Target, the exodeoxyribonuclease 7 small subunit from Chloroflexota (possibly one domain of it): MNDNSKMNLESLSFEQAMQELEQIVTQLENGEQTLQETLAYYQRGQTLVQYCLRLLEQAELTIRTVNDEKP
Starting binder, a nanobody (VHH) of 125 residues: QVQLVESGGGSVQAGGSLRLSCAASGTTSSLLTMGWFRQAPGKEREGVAALLTILGRTYYADSVKGRFTVSLDNAKNTVYLQMNSLKPEDTALYYCAAGLMLTGALMSPDDYDYWGQGTQVTVSA

Structure prediction before any mutation:
């Protein structure tokens, strides 16, 4: 069921969020959903992308700090 | 808030290649989509290639599939369009675009929030 995933963003791993995002994009490309479902997919997809981008930024900052300490 | 600067346009003979670049600056962390559009004189602006940044998913107009490749360098916030096997029909002003919203119509100019000024590509027979 998809309802719990709408609000439990921070419990998702990066991989889980990416997998859900890919499923959402596939549904939007197929165009088989109602207008209300389409809007919900866009809203959830937007939220997932922002979450994933935040996690990637955190990972990049960590890697950059380690690299700056190496000669 | 976001500025897009295209480069790499020019003149080339049919069958040749060009690589366009689009550097994004400003508050780029929220960009979800990046795309290339083109407009020939007397025609409407049309989508050429697009990229959904976080998934790396790419989309192409049928007229350019197999010839053009869009790619992203996240470290430089730069999207590229490699154009191979160019035809005179590819002659147009090429625009880079970037969007803040996930959309199923990545090839529609109405879904993009930021635009570059364009770079001319001319392909002679």
């Amino acid at each position: 069921m998809n309802d719990n995933s709408k609000m439990n963003l921070e419990s998702l791993s990066f991989e889980q969020a990416m997998q859900e995002l890919e499923q959402i994009v596939t549904q939007l490309e197929n165009g088989e959903q109602t207008l209300q479902e389409t809007l919900a997919y866009y809203q959830r997809g937007q939220t997932l992308v922002q979450y994933c981008l935040r996690l990637l930024e955190q990972a990049e900052l960590t890697i950059r700090t380690v690299n700056d300490e190496k000669p | 808030q976001v500025q897009l600067v295209e480069s790499g346009g020019g003149s080339v003979q049919a069958g040749g290649s060009l690589r366009l670049s689009c550097a994004a600056s400003g508050t780029t962390s929220s960009l979800l989509t990046m795309g290339w559009f083109r407009q020939a004189p007397g025609k409407e602006r049309e989508g050429v290639a697009a990229l959904l940044t976080i998934l790396g998913r790419t989309y192409y107009a049928d007229s350019v599939k197999g010839r053009f490749t869009v790619s992203l360098d996240n470290a430089k916030n730069t999207v590229y369009l490699q154009m191979n096997s160019l035809k005179p029909e590819d002659t147009a002003l090429y625009y880079c675009a970037a969007g803040l919203m996930l959309t199923g119509a990545l090839m529609s100019p109405d879904d993009y929030d930021y635009w570059g000024q364009g770079t001319q590509v001319t392909v002679s027979a």

The site considered here lay on helices of the target. Much of it was greasy: F14, M18, L21, V25, L28, V49, C52, L53 and L56. Around these sat polar groups, including T26, Y42, Q46 and Q50, and the acids E22, E29 and E57. A binder therefore had two kinds of chemistry to satisfy, nonpolar surface and negative charge. Residues were numbered sequentially along each chain, not by an antibody scheme. All structures and outcomes described here were computed, not measured. Each variant was built on the template, meaning the best design so far, and compared with it.

The first variant carried G104V, in CDR3 of the binder. Glycine has no side chain, and the model of the starting design gave G104 no reliable contacts. The modeled complex suggested that G104V tightened binding to the target by a wide margin versus the template, so V104 was carried forward. V104 now lay against the target's V25, L28 and E29. A likely reason is that valine offered nonpolar surface where glycine had none.

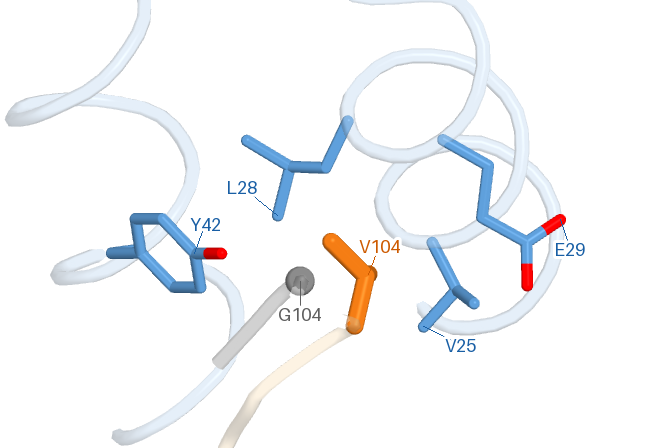
Close-up of G104V, old side chain gray and new one orange, with the target's V25, L28, E29 and Y42 in blue. In every panel, a dashed line is a polar contact in that particular model; a bond that most other predictions lack is treated as absent in the text.

The second variant tested R57Q, in CDR2. In the template, R57 formed salt bridges with the target's E22 and E29 and also rested against V25. Versus the template, the R57Q variant was probably a far weaker binder, and R57 was kept. The model no longer placed Q57 reliably on the target. Glutamine is polar but uncharged, so it could not replace the salt bridges, which may explain the loss.

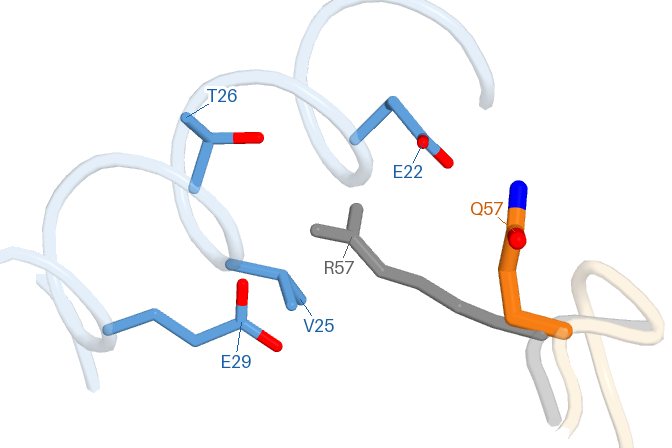
Close-up of R57Q, laid onto the earlier design's pose, with the target's E22, V25, T26 and E29.

Attention returned to CDR3 with V104P. The valine being replaced touched the target's V25, L28 and E29. In terms of binding the target, V104P presumably made the binder far inferior to the template, which kept its valine. P104 held on to L28 alone. Proline is also nonpolar, so greasiness by itself was apparently not enough; its rigid ring may have suited the spot less well.

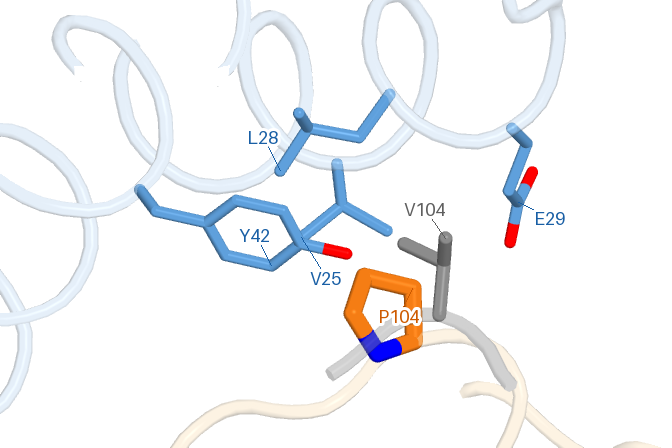
Close-up of V104P with the target's V25, L28, E29 and Y42.

I54R put a charged side chain in the middle of CDR2. The template's I54 sat among the target's M18, V49, C52 and L53, all largely nonpolar. The modeled complex suggested that I54R greatly loosened binding to the target versus the template, and I54 stayed. No dependable contacts remained for R54. A positive charge buried among greasy neighbors, with no acid recorded beside it, is a plausible cause.

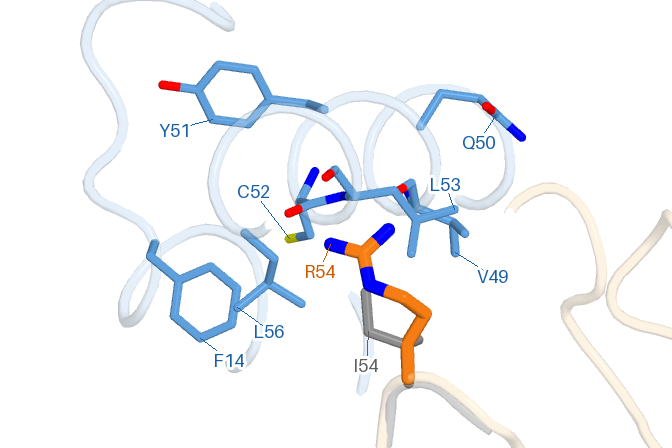
Close-up of I54R, laid onto the earlier design's pose, with the target's F14, V49, Q50, Y51, C52, L53 and L56.

The next variant joined two mutations, L32H in CDR1 and L100H in CDR3. L32 had rested on the target's V49, while L100 made only marginal contact with Q46. Versus the template, the L32H/L100H variant was probably much the weaker binder, and both leucines were retained. Neither histidine was placed with confidence. Histidine is more polar than leucine, a poor match for V49, but the pair cannot be separated by this result.

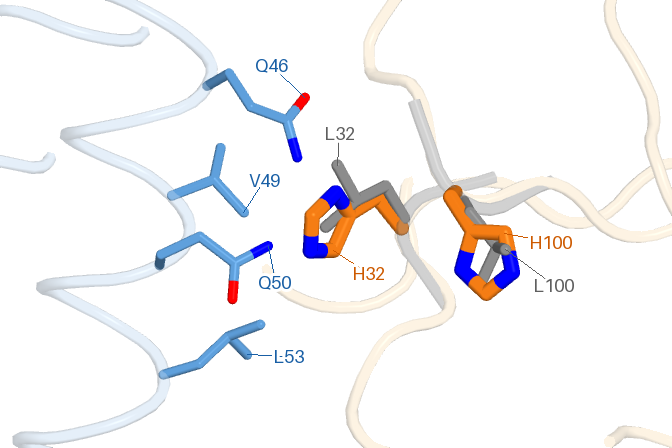
Close-up of L32H/L100H, laid onto the earlier design's pose, with the target's Q46, V49, Q50 and L53.

L55K/L102T also changed two loops. In CDR2, L55 covered the target's M18, L21, E22 and V25. In CDR3, the side chain of L102 lay against Y42 and G45 while its backbone hydrogen-bonded to Q46. In terms of binding the target, L55K/L102T presumably made the binder far inferior to the template, so neither mutation was adopted. Both positions lost their reliable contacts. Each mutation replaced a greasy side chain with a more polar one, though how much each contributed is unknown.

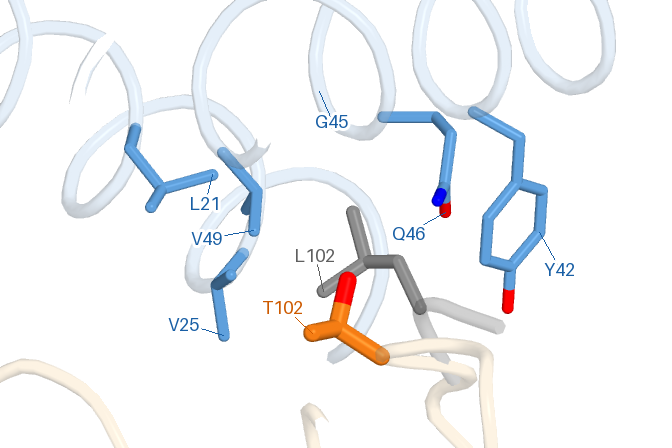
Close-up of L102T, laid onto the earlier design's pose, with the target's L21, V25, Y42, G45, Q46 and V49.

L100R/S108N changed two CDR3 residues with little to lose. L100 only grazed the target's Q46, and S108 had no steady contact with the target. The modeled complex suggested that L100R/S108N left binding to the target about unchanged versus the template, which was kept. R100 still only grazed Q46, and N108 remained without a steady partner. Both positions probably tolerated the change because neither side chain was doing much at the interface.

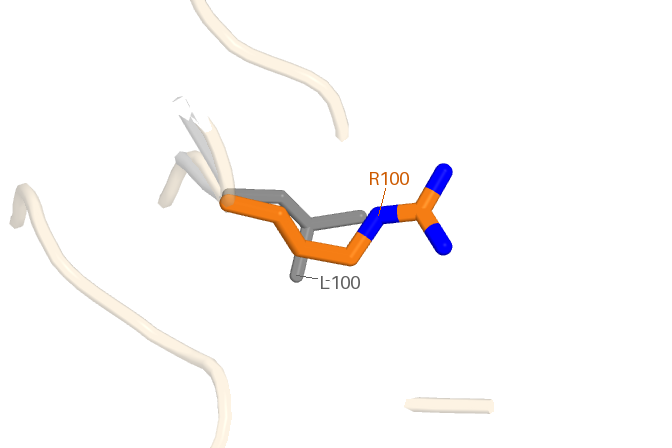
Close-up of L100R, with no target residue close enough to be drawn.

V104T asked whether a side chain of similar size but greater polarity would serve at position 104. V104 was in contact with the target's V25, L28 and E29. Versus the template, the V104T variant was probably the weaker binder, by a clear but not drastic margin, and valine remained. T104 kept L28 and E29 but lost V25. The hydroxyl group of threonine was likely a poorer partner for this nonpolar patch.

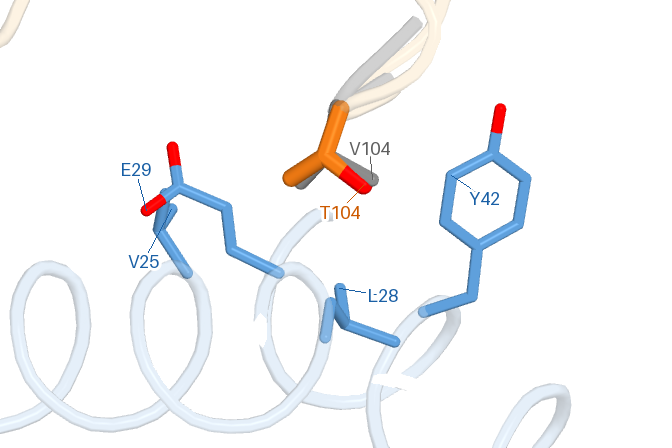
Close-up of V104T with the target's V25, L28, E29 and Y42.

R57P returned to the CDR2 arginine, which still bridged to the target's E22 and E29 and rested on V25. In terms of binding the target, R57P presumably made the binder far inferior to the template, and the arginine was retained. No trustworthy placement was found for P57. Proline, like glutamine before it, carries no positive charge to answer the two acids.

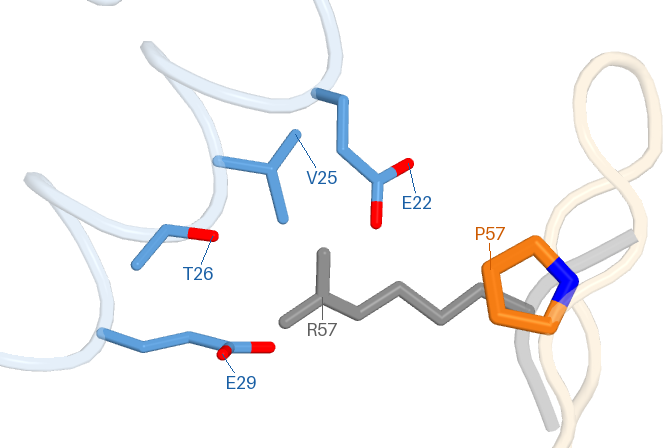
Close-up of R57P, laid onto the earlier design's pose, with the target's E22, V25, T26 and E29.

A105R/D111K altered charge at two CDR3 positions, neither of which had steady contact with the target. The modeled complex suggested that A105R/D111K tightened binding to the target versus the template, a plain improvement, and both mutations were carried forward. Yet R105 and K111 gained no steady contacts either, so the contacts do not explain the result. The target chain has more acidic than basic residues, so a general charge attraction is possible. The two mutations were never tested apart.

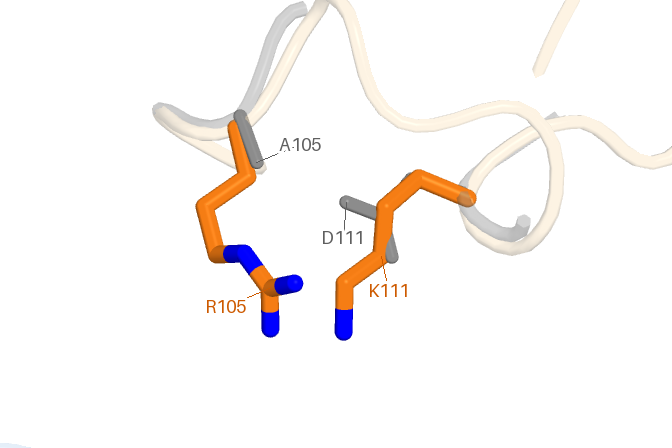
Close-up of A105R/D111K, with no target residue close enough to be drawn.

L32A shortened the CDR1 side chain that had been resting on the target's V49. Versus the template, the L32A variant was probably the stronger binder, again by a plain margin, and A32 entered the template. A32 itself made only slight contact with V49. Elsewhere, the backbone of S30 gained a hydrogen bond to Q50, and I54 gained contacts with F14 and C52. The smaller side chain may have let neighboring residues settle better against the target.

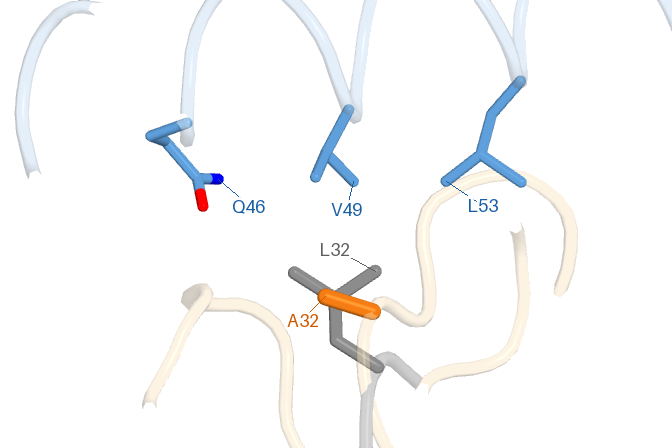
Close-up of L32A with the target's Q46, V49 and L53.

A32L/L55R restored leucine at position 32 and placed arginine at 55. A32 touched V49 only lightly, whereas L55 covered the target's M18, L21, E22 and V25. In terms of binding the target, A32L/L55R presumably made the binder far inferior to the template, which was left as it was. Neither new residue was reliably placed. Leucine at 32 had already appeared in a weaker but well-placed template, so the size of this drop suggests that the charged R55 did much of the harm.

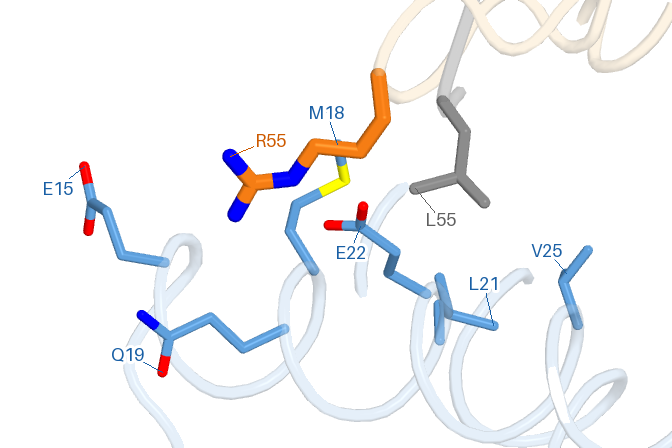
Close-up of L55R with the target's E15, M18, Q19, L21, E22 and V25.

I54L swapped one greasy side chain for another of the same size. I54 now touched the target's F14, M18, C52, L53 and L56. The modeled complex suggested that I54L made little difference to binding versus the template, and isoleucine was kept. L54 gave up F14 and L56 but reached L21 and V49. The backbone hydrogen bond from S30 to Q50 and the contact between L55 and M18 were also lost. Similar nonpolar surface probably accounts for the near tie.

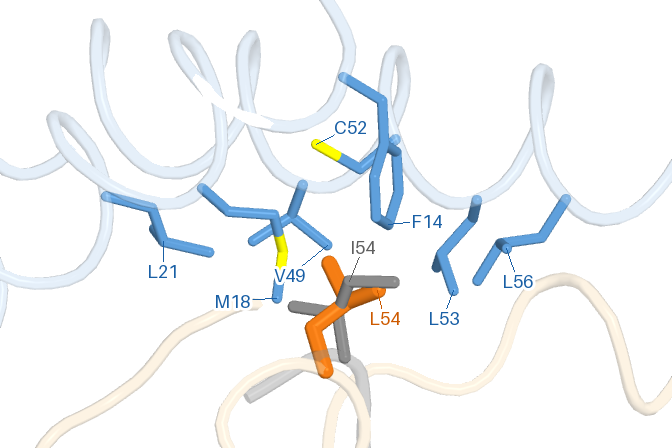
Close-up of I54L with the target's F14, M18, L21, V49, C52, L53 and L56.

R57N offered a shorter, neutral amide at position 57. In this template, R57 paired with the target's E22 and E29, lay against V25 and hydrogen-bonded to T26. Versus the template, the R57N variant was probably a much weaker binder, so R57 stayed. N57 had no reliable contacts. Asparagine can form hydrogen bonds, but it lacks the charge needed for salt bridges, which is the likeliest weakness.

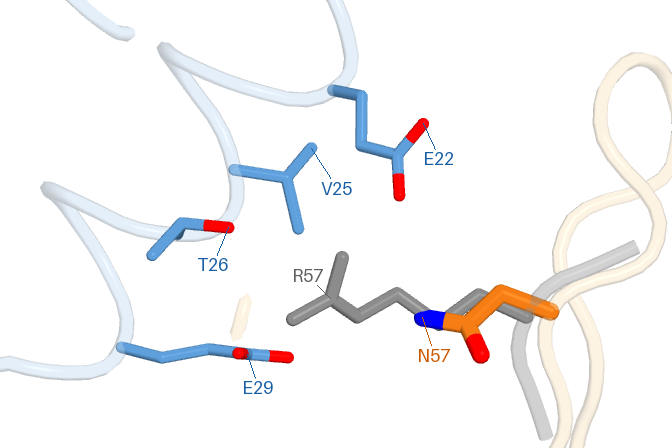
Close-up of R57N, laid onto the earlier design's pose, with the target's E22, V25, T26 and E29.

A32G/L52F paired a smaller residue in CDR1 with a larger one in CDR2. A32 made slight contact with the target's V49, and L52 rested on V25. In terms of binding the target, A32G/L52F presumably made the binder far inferior to the template, and neither mutation was accepted. Both positions lost dependable placement. Phenylalanine is nonpolar but bulkier than leucine, so crowding near V25 is one possibility; the role of G32 cannot be separated out.

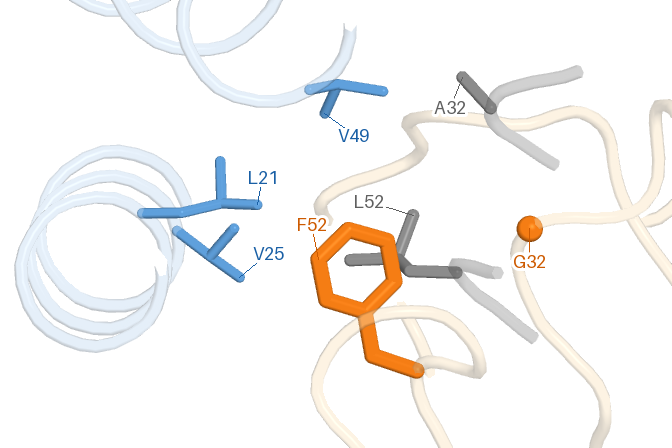
Close-up of L52F/A32G with the target's L21, V25 and V49.

L102Y tested an aromatic side chain in CDR3. L102 lay against the target's G45 and V49, and its backbone hydrogen-bonded to Q46. The modeled complex suggested that L102Y greatly loosened binding to the target versus the template, which held on to leucine. Y102 could not be placed with confidence. Tyrosine is larger than leucine and carries a polar hydroxyl, so it may have been a poor fit for this spot.

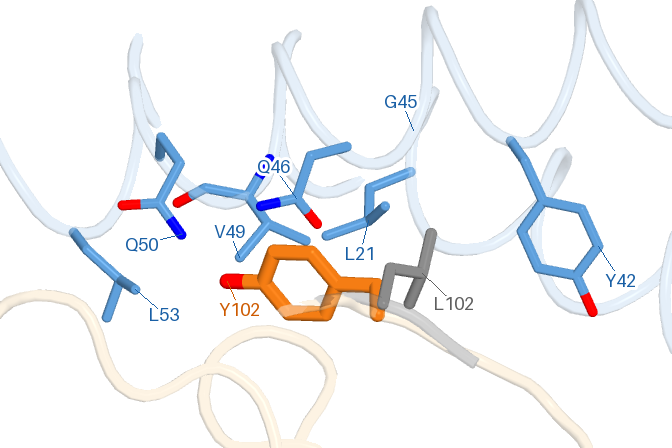
Close-up of L102Y, laid onto the earlier design's pose, with the target's L21, Y42, G45, Q46, V49, Q50 and L53.

I54V/R57S trimmed two CDR2 side chains. I54 contacted the target's F14, M18, C52, L53 and L56, while R57 held its salt bridges to E22 and E29, its hydrogen bond to T26 and its contact with V25. Versus the template, the I54V/R57S variant was probably far the weaker binder, and both original residues remained. Neither replacement was reliably placed. Losing the charge at 57 would fit the earlier results there, but the effect of I54V alone remains unknown.

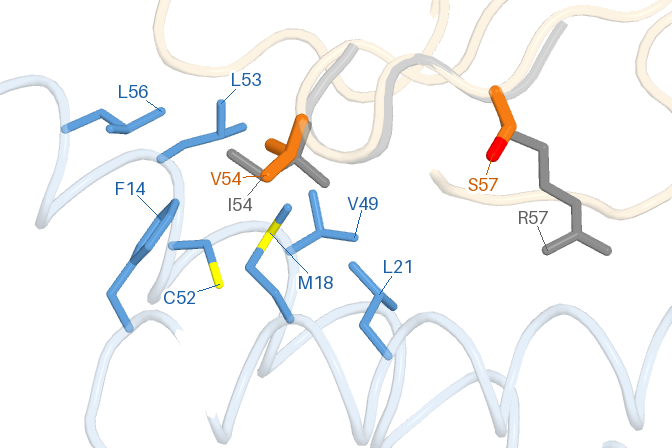
Close-up of I54V/R57S, laid onto the earlier design's pose, with the target's F14, M18, L21, V49, C52, L53 and L56.

S30R placed a long, charged side chain in CDR1, where the backbone of S30 hydrogen-bonded to the target's Q50. In terms of binding the target, S30R presumably made the binder about on par with the template, and serine was kept. R30 preserved the backbone hydrogen bond, touched Q50 and R54, and formed a salt bridge with E57; the binder's S29 also hydrogen-bonded to E57. Why these additions brought no predicted gain is unclear, though repulsion between R30 and the target's R54 may have offset them.

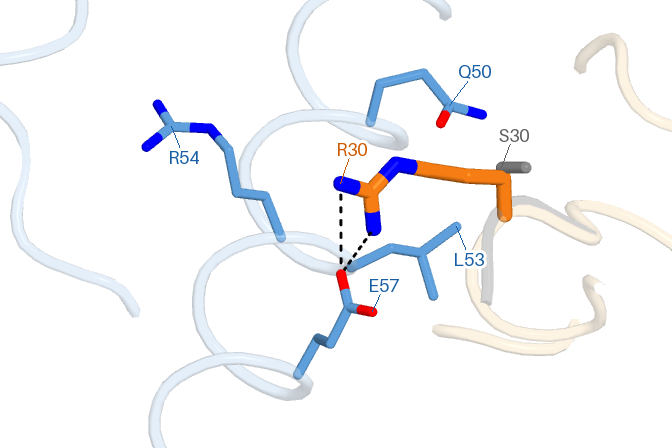
Close-up of S30R with the target's Q50, L53, R54 and E57.

The best design overall was therefore the variant carrying G104V, A105R, D111K and L32A, predicted to bind far better than the starting nanobody: QVQLVESGGGSVQAGGSLRLSCAASGTTSSLATMGWFRQAPGKEREGVAALLTILGRTYYADSVKGRFTVSLDNAKNTVYLQMNSLKPEDTALYYCAAGLMLTVRLMSPDKYDYWGQGTQVTVSA

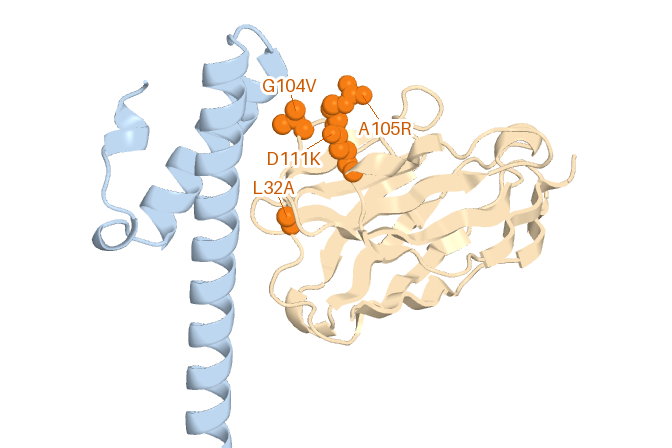
The whole final complex, target pale blue and binder pale orange, with the side chains that differ from the start as orange spheres.

Taken together, the predictions favored a binder that laid nonpolar CDR2 and CDR3 side chains on the greasy helical surface and kept one well-placed positive charge for E22 and E29. That charge belonged to R57: glutamine, proline and asparagine each cost a great deal there, and serine fared no better alongside I54V. Nearby, Y59 also hydrogen-bonded to E29, though it was never varied.

Position 54 favored a large aliphatic residue. Isoleucine and leucine were nearly equal, arginine was strongly disfavored, and valine was tested only together with R57S. Leucine looked best at 55, where lysine and arginine both appeared in much weaker variants, although always with a second mutation. Leucine also seemed right at 52, but its one replacement, phenylalanine, came paired with A32G.

In CDR3, position 104 favored valine over glycine, proline and threonine, pointing to a need for both nonpolar surface and a suitable shape against V25 and L28. Position 102 favored leucine; tyrosine was clearly disfavored, and threonine was seen only alongside L55K. Position 100 seemed more forgiving, since arginine there, paired with S108N, changed little.

In CDR1, alanine was preferred to leucine at 32, a reminder that filling more space is not always better. The added positive charges at 105 and 111 helped as a pair, for reasons the contacts do not show. The main things to avoid, on these predictions, were a neutral residue at 57, a charge at 54 and probably at 55, and extra bulk at 102.